# Reading the interface between a minibinder and an anti-sigma factor antagonist

Our target was an anti-sigma factor antagonist from an Armatimonadota bacterium: MSVSENEEIFTTWTSDVQGTNASIVYLCGELDASSAPSFLADVQEVISRHRDIVMDVHLLSYVDSTGVAAILSIRNALREFGKNLYLAGCHGLLTKILNTIHASDDLICFDDADQAIAALRSTDKATSL

We began with this 63-residue minibinder: MSEEDEKLLERLFVEYVELAVRYFDIPLKAPQMDPEEAKRMLSETYAEMMDAAEKMRRVLEAN

In silico complex, binder last:
């Protein structure tokens, strides 16, 4: 029963996006003060790849101000490499917090990951990798 | 809740988020920092976060 009481814990997984210089990080569960440290530890490896990151948040069931702060810190770290953080599937309290702290202008959120991928691919069409 | 209390809560909320961002920036930069400095900065920033959170709690309890 290694994960029985932890079925509601926060998890992430990552995949590279074919035809782009980007990775997608999928978030599932509750992102708050208890899950934020492990979230940051997992994403540090992805940040070290020096790629843009699309963070798909449509499966987040809960996020609070501490969780949003963790997301913003990842954006700050990517900016140091000249890379961007994009979101996909923003909803509910995440959208409200981002508006309240005036981060919505700097943090693009696509309706879903497919739209984010399509937009990234259209900017890379001239030079296929 | 009064309009004054709503604006105060919003300001405290923004302050809390800004402090929390500072708090999480530290471990993302820690490999390049003096470990004792990183530990001190984490402790100081956490205390500021808890102070902001307590102020928000007091406003909510007063209403």
């Amino acid at each position: 029963m290694s994960v029985s009481e932890n079925e509601e814990i926060f998890t992430t997984w990552t995949s590279d996006v074919q035809g782009t210089n980007a990775s997608i990080v999928y978030l599932c569960g509750e992102l708050d003060a208890s899950s934020a440290p492990s979230f940051l530890a997992d994403v540090q490896e992805v940040i070290s790849r020096h790629r843009d990151i699309v963070m798909d948040v449509h499966l987040l069931s809960y996020v609070d101000s501490t969780g949003v702060a963790a997301i913003l810190s990842i954006r700050n770290a990517l900016r140091e490499f000249g890379k961007n953080l994009y979101l996909a599937g923003c909803h509910g309290l995440l959208t409200k917090i981002l508006n309240t702290i005036h981060a919505s202008d700097d943090l693009i959120c696509f309706d879903d990951a497919d739209q984010a991928i399509a937009a990234l691919r259209s900017t890379d069409k001239a030079t296929s990798l | 809740m009064s309009e004054e209390d709503e604006k105060l809560l919003e300001r405290l909320f923004v302050e809390y988020v800004e402090l929390a961002v500072r708090y999480f920036d530290i471990p993302l930069k820690a490999p390049q920092m003096d470990p004792e400095e990183a530990k001190r900065m984490l402790s100081e920033t956490y205390a500021e976060m808890m102070d902001a959170a307590e102020k928000m709690r007091r406003v909510l309890e007063a209403n």

The site was a largely helical, nonpolar surface, met by the binder's first helix. At one end, binder Phe13, Val14 and Val17 gathered around target Ile101. In the middle, binder Val21 and Phe24 covered target Ala69 and its neighbours. At the far end, binder Leu28 lay against target Leu40, Gln44 and Ser73.

Nothing here was measured in a lab: the structures were predicted, and each outcome was a model's judgement of the interface. Every step made substitutions in the best binder so far, which I'll call the incumbent.

## Around target Ser65 and Ile101

The first step combined Phe13→Met, Ala20→Asn and Asp25→Ala, and it greatly underperformed the starting design in silico. Phe13 had rested on target Ser65, Ile97, Thr100 and Ile101, Ala20 had grazed target Ala69, and Asp25 had hydrogen-bonded to target Ser73 and Asn76. The variant could not be placed reliably, perhaps because it gave up ring packing and hydrogen bonds together.

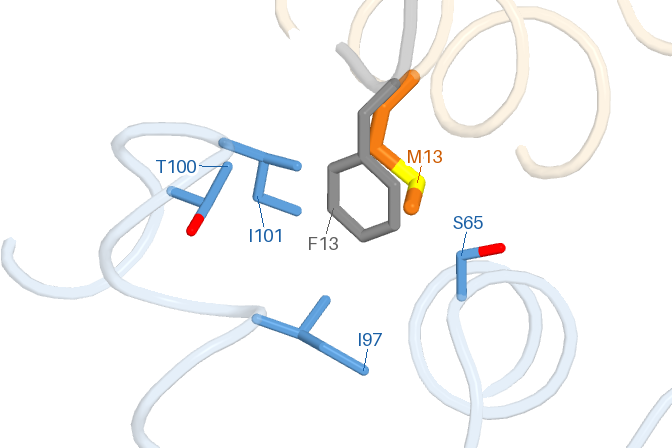
Phe13→Met, with the old side chain in gray, the new one in orange, and target Ser65, Ile97, Thr100 and Ile101 in blue. Throughout, dashed lines are the polar contacts of just the one model drawn; the text goes by what most predictions agree on, which may be fewer bonds.

Next came Val14→Ile, Pro27→Val and Lys29→Gly, giving a design far more likely to bind, by the model, and a new incumbent. Ile14 kept valine's contact with target Ile101. Position 27 lost a glancing touch on target Gln44, and position 29 its salt bridge to target Glu80, while binder Asp25 gained packing on target Asn76. A larger side chain at 14, or a helix relieved of proline, may have helped, but we cannot separate them.

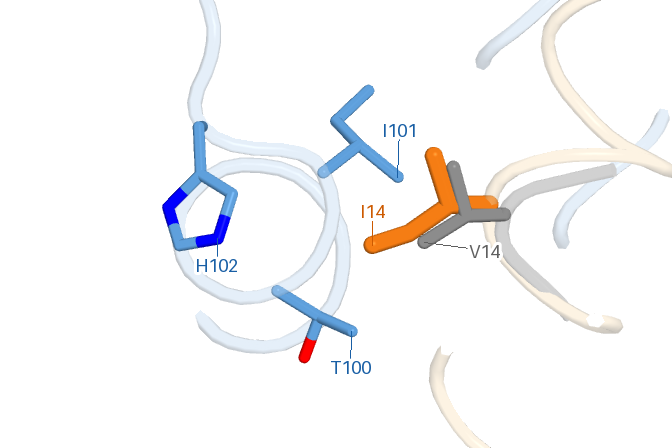
Val14→Ile beside target Thr100, Ile101 and His102.

With Tyr16→Phe, Gly29→Lys and Met41→Gln, the design outperformed that incumbent in silico, and all three were carried forward. Phe16 leaned on target Ser65 as tyrosine had, so the hydroxyl seemed dispensable. Lys29 restored the salt bridge to target Glu80, a plausible contribution, while Gln41, on the binder's second helix, made no lasting target contact.

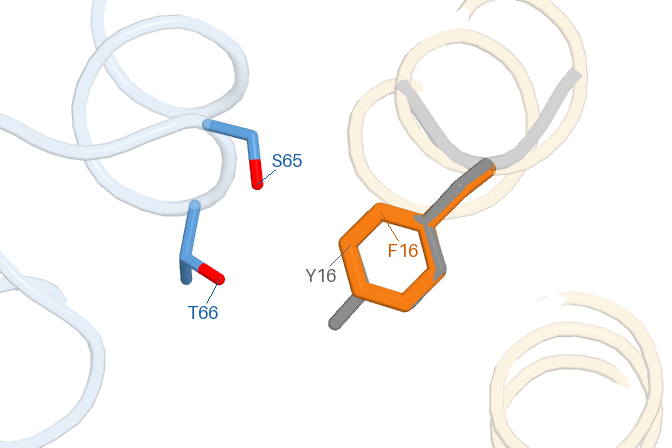
Tyr16→Phe next to target Ser65 and Thr66.

Phe16→Ile, Val17→Gln and Asp25→Ser made binding far less likely, by the model. The original residues had touched target Ser65, Ile101 and Asn76, respectively, and the variant had no dependable pose. Putting a polar amide against isoleucine was probably costly, and serine may have been too short for aspartate's hydrogen bond.

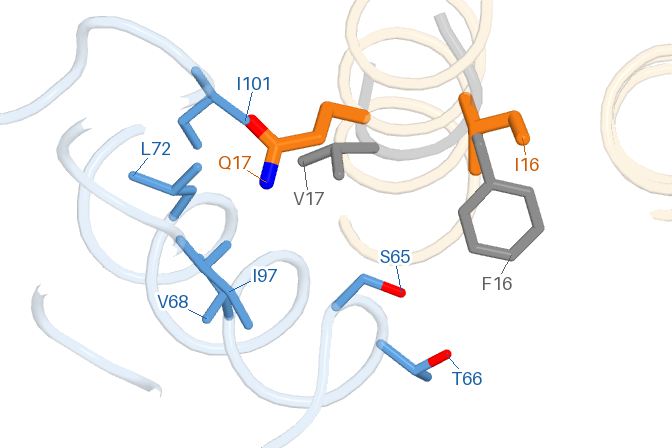
Val17→Gln and Phe16→Ile, overlaid on the earlier pose near target Ser65, Thr66, Ile97 and Ile101.

## The surface around target Leu40 and Ser73

The next step, Phe13→Leu, Phe24→Gly and Asp25→Asn, underperformed the incumbent by a wide margin in silico. Phe24 had spread across target Ala36, Leu40, Thr66, Ala69 and Ala70, whereas glycine only brushed Leu40 and Ser73. Leu13 retained just target Thr100. Asn25 kept the hydrogen bond to target Asn76, and the binder's Val21 backbone gained one to target Ser73, so lost packing seemed the likelier cause.

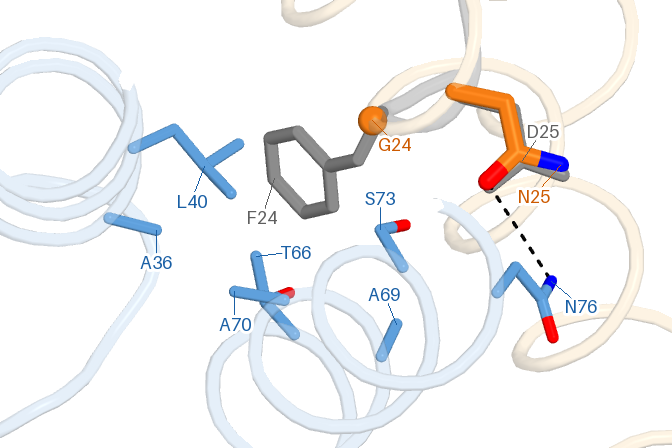
Phe24→Gly and Asp25→Asn with target Ala36, Leu40, Ala69, Ala70 and Asn76.

Leu28→Phe, Glu37→Asp and Leu60→Pro left the design less likely to bind, by the model. Leu28 had nestled against target Leu40, Gln44, Ile47 and Ser73. Phenylalanine added target Ile74 and Ala77 but lost a backbone hydrogen bond to Gln44. Binder positions 37 and 60 had no steady partner on the target, though proline could have frayed the second helix, so the ring alone cannot be blamed.

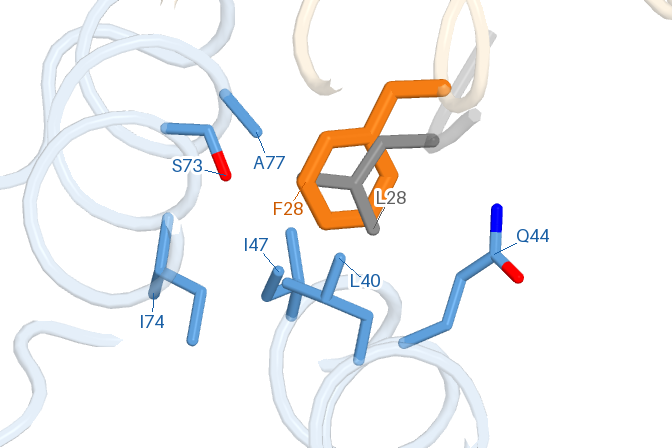
Leu28→Phe among target Leu40, Gln44, Ile47, Ser73, Ile74 and Ala77.

Then came Ala20→Ile, Phe24→Ala and Leu28→Ile, which heavily underperformed in silico. The binder sat differently: Ile20 took over target Leu40 and Ala70, Ala24 met target Ser73, and Ile28 moved to target His50, Ala77, Leu78 and Phe81. Shifting bulk one turn along the helix may have encouraged it to slide.

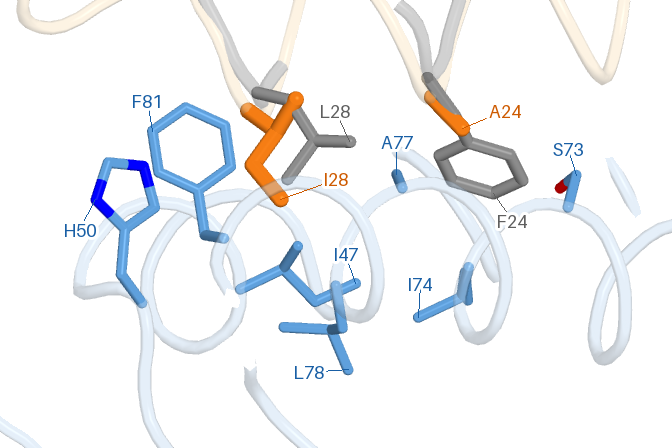
Leu28→Ile and Phe24→Ala near target His50, Ser73, Ala77 and Phe81, with the old binder overlaid on the new pose.

After Phe24→Arg, Leu28→Glu and Lys29→Glu, the model judged binding much less likely. No convincing pose emerged. Charges had replaced the hydrophobic side chains sharing target Leu40, and burying charge is expensive. Glu29 may also have repelled target Glu80, lysine's former partner.

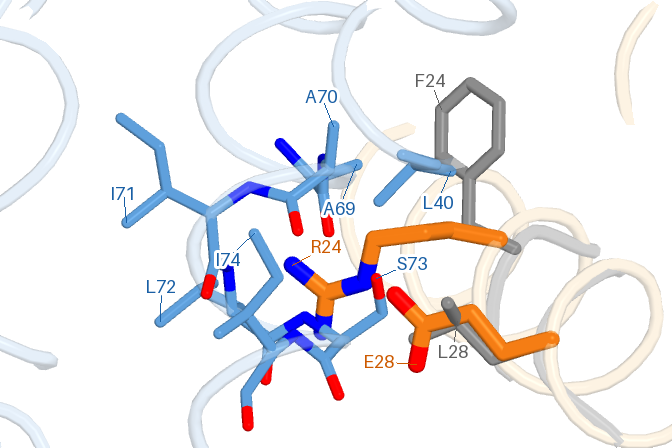
Phe24→Arg and Leu28→Glu, overlaid on the earlier pose by target Leu40, Ala69, Ala70 and Ser73.

Glu10→Asp, Ile14→Val and Leu28→Asp greatly underperformed in silico, with the binder's placement uncertain. Glu10 had only skimmed target Thr100, and valine at 14 had reached target Ile101 in the starting design. My main suspect was therefore aspartate, a charge where leucine had covered target Leu40 and Ile47.

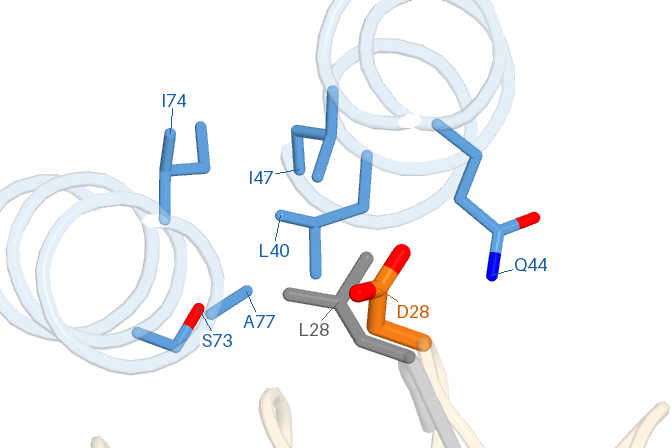
Leu28→Asp, overlaid on the earlier pose beside target Leu40, Gln44, Ile47 and Ser73.

The design carrying Val17→Tyr, Phe24→Tyr and Val27→Ile was far less likely to bind, by the model. It had no trustworthy pose. Tyrosine may have been too bulky where Val17 met target Ile101, or its hydroxyl unwelcome among the target alanines under Phe24. Val27 had merely grazed target Leu40 and Gln44.

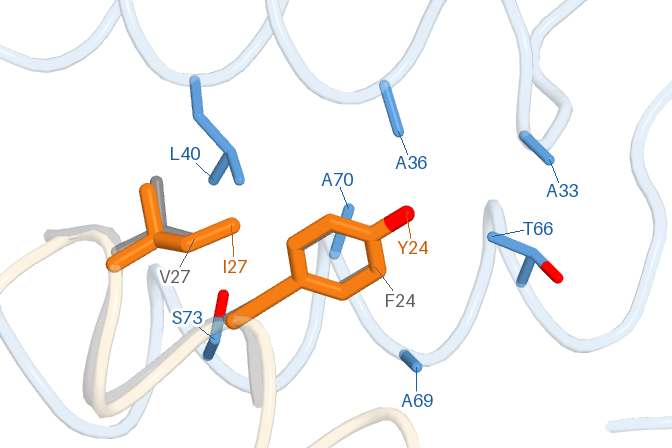
Phe24→Tyr and Val27→Ile with target Ala36, Leu40, Thr66, Ala69 and Ala70.

Phe13→Leu, Ala20→Val and Phe24→Asn underperformed in silico. Leu13 kept target Thr100 and Ile101 but not Ser65 or Ile97. Asn24 traded the ring's broad coverage for target Leu40 and Ser73, hydrogen-bonding to the latter. Binder Asp25 lost its bond to target Asn76, and binder Leu28 left target Leu40 and Ser73. New packing by binder Val17 and Val20 on target Ala69 may have cushioned those losses.

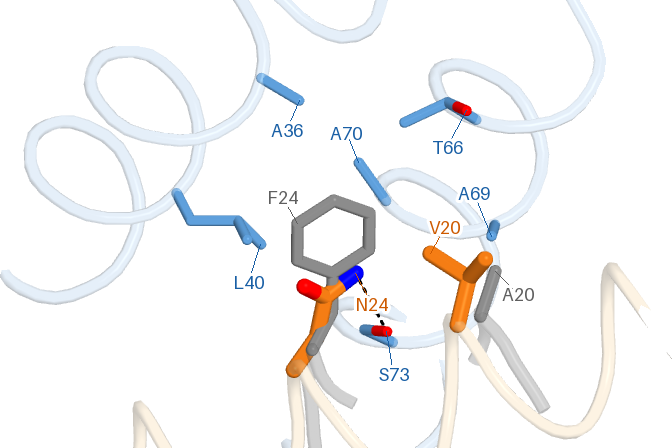
Phe24→Asn and Ala20→Val near target Leu40, Ala69 and Ser73.

Binding became much less likely, by the model, with Phe16→Met, Leu28→Tyr and Pro31→Ala. The pose was unresolved. Gone were the ring on target Ser65 and a loop proline that had lightly touched target Gln44, and tyrosine may have fitted poorly into leucine's place by target Leu40 and Ile47.

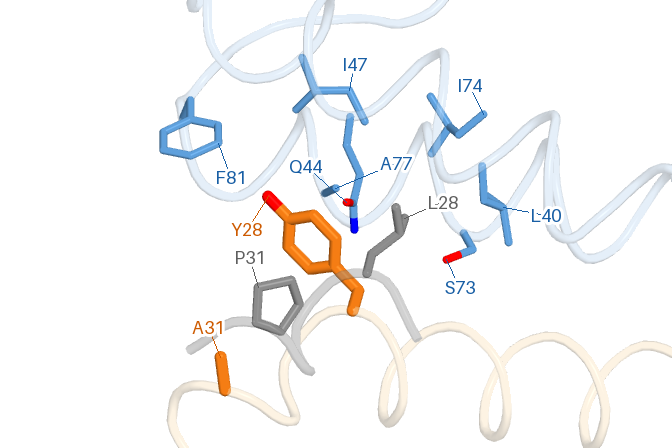
Leu28→Tyr and Pro31→Ala with target Leu40, Gln44, Ile47 and Phe81.

## Along the binder's first helix and its edges

Ile14→Thr, Val17→Ala and Lys29→Ile sharply underperformed in silico. The model found no reliable arrangement. Ile14 and Val17 had both pressed on target Ile101, which their smaller replacements probably covered less well, and isoleucine could not form lysine's salt bridge with target Glu80.

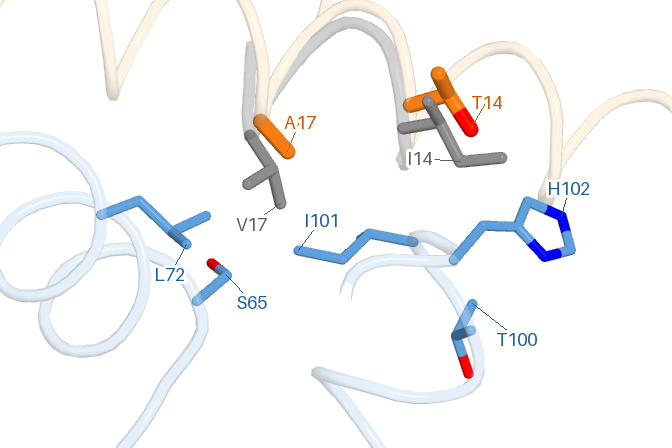
Val17→Ala and Ile14→Thr, overlaid on the earlier pose near target Leu72, Thr100 and Ile101.

Lys7→Glu, Glu15→Arg and Arg58→Ala gave a design about as likely to bind, by the model, and the incumbent stayed. None of these helical positions held a steady target contact before or after, which presumably explained their tolerance of altered charge.

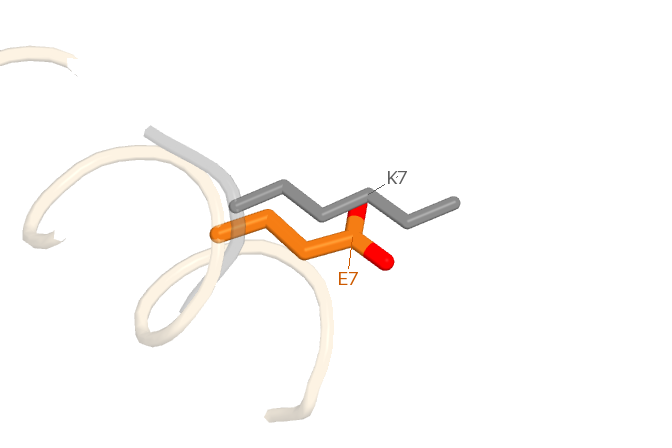
Lys7→Glu, with no target residue near enough to draw.

Glu10→Trp, Ala20→Val and Pro31→Met underperformed greatly in silico. The original residues had only skirted target Thr100, Ala69 and Gln44, respectively, yet the variant could not be positioned with confidence. Those faint contacts did not explain the result, although crowding by larger side chains was possible.

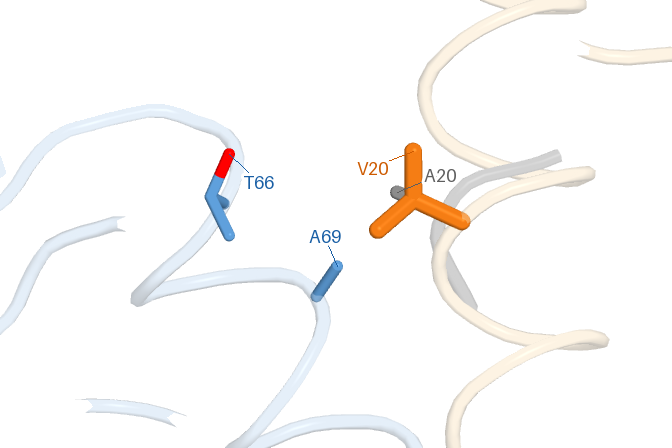
Ala20→Val beside target Thr66 and Ala69.

With Phe13→Lys, Ile14→Val and Leu28→Phe, binding was far less likely, by the model. No clear pose formed. Lysine brought a charge where the ring had covered target Ile97 and Ile101, a plausible penalty. However, valine also trimmed a side chain facing Ile101, and phenylalanine added bulk by target Leu40, so the cause was not isolated.

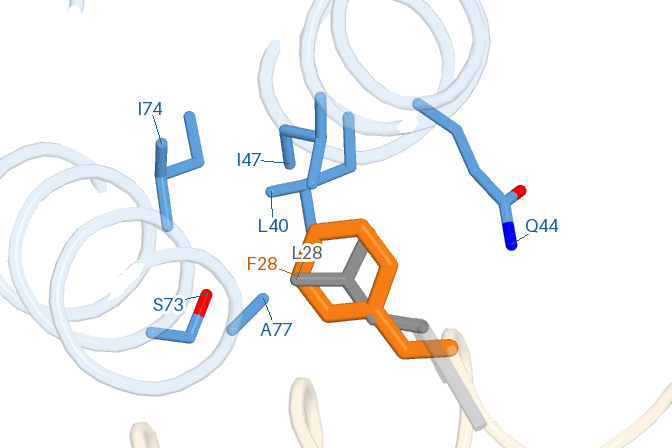
Leu28→Phe with target Leu40, Gln44, Ile47, Ser73, Ile74 and Ala77.

## The whole interface

The best design was the one from the third step, carrying Val14→Ile, Tyr16→Phe, Pro27→Val and Met41→Gln, with Lys29 restored. It far outperformed the start in silico, and its interface was predicted with confidence.

Here was its sequence: MSEEDEKLLERLFIEFVELAVRYFDIVLKAPQMDPEEAKRQLSETYAEMMDAAEKMRRVLEAN

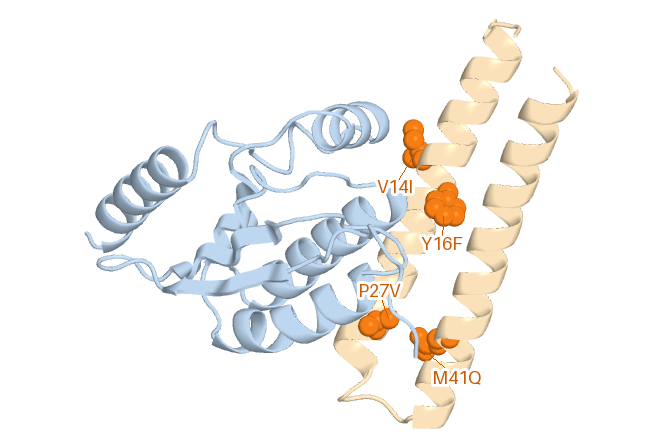
The final complex, with the target in pale blue, the binder in pale orange, and side chains that differ from the start as orange spheres.

So what did this target want? The predictions favored a helix with a continuous hydrophobic stripe. Binder Phe13, Ile14 and Val17 surrounded target Ile101, with binder Phe16 on target Ser65. Binder Val21 met target Ala69 and Leu72, the Phe24 ring lay over the target's alanine-rich patch, and binder Leu28 fitted against target Leu40 and Ile47. Polar partners completed the edge, binder Asp25 with target Asn76 and binder Lys29 with target Glu80, although one large gain came without that salt bridge.

The predictions disfavored combinations that shrank the rings at binder positions 13 and 24, put charged or polar groups into the stripe, or enlarged Ala20 or Leu28. Because substitutions always came in groups, take these as inferred preferences: keep the stripe nonpolar and closely fitted, and vary charge away from the interface.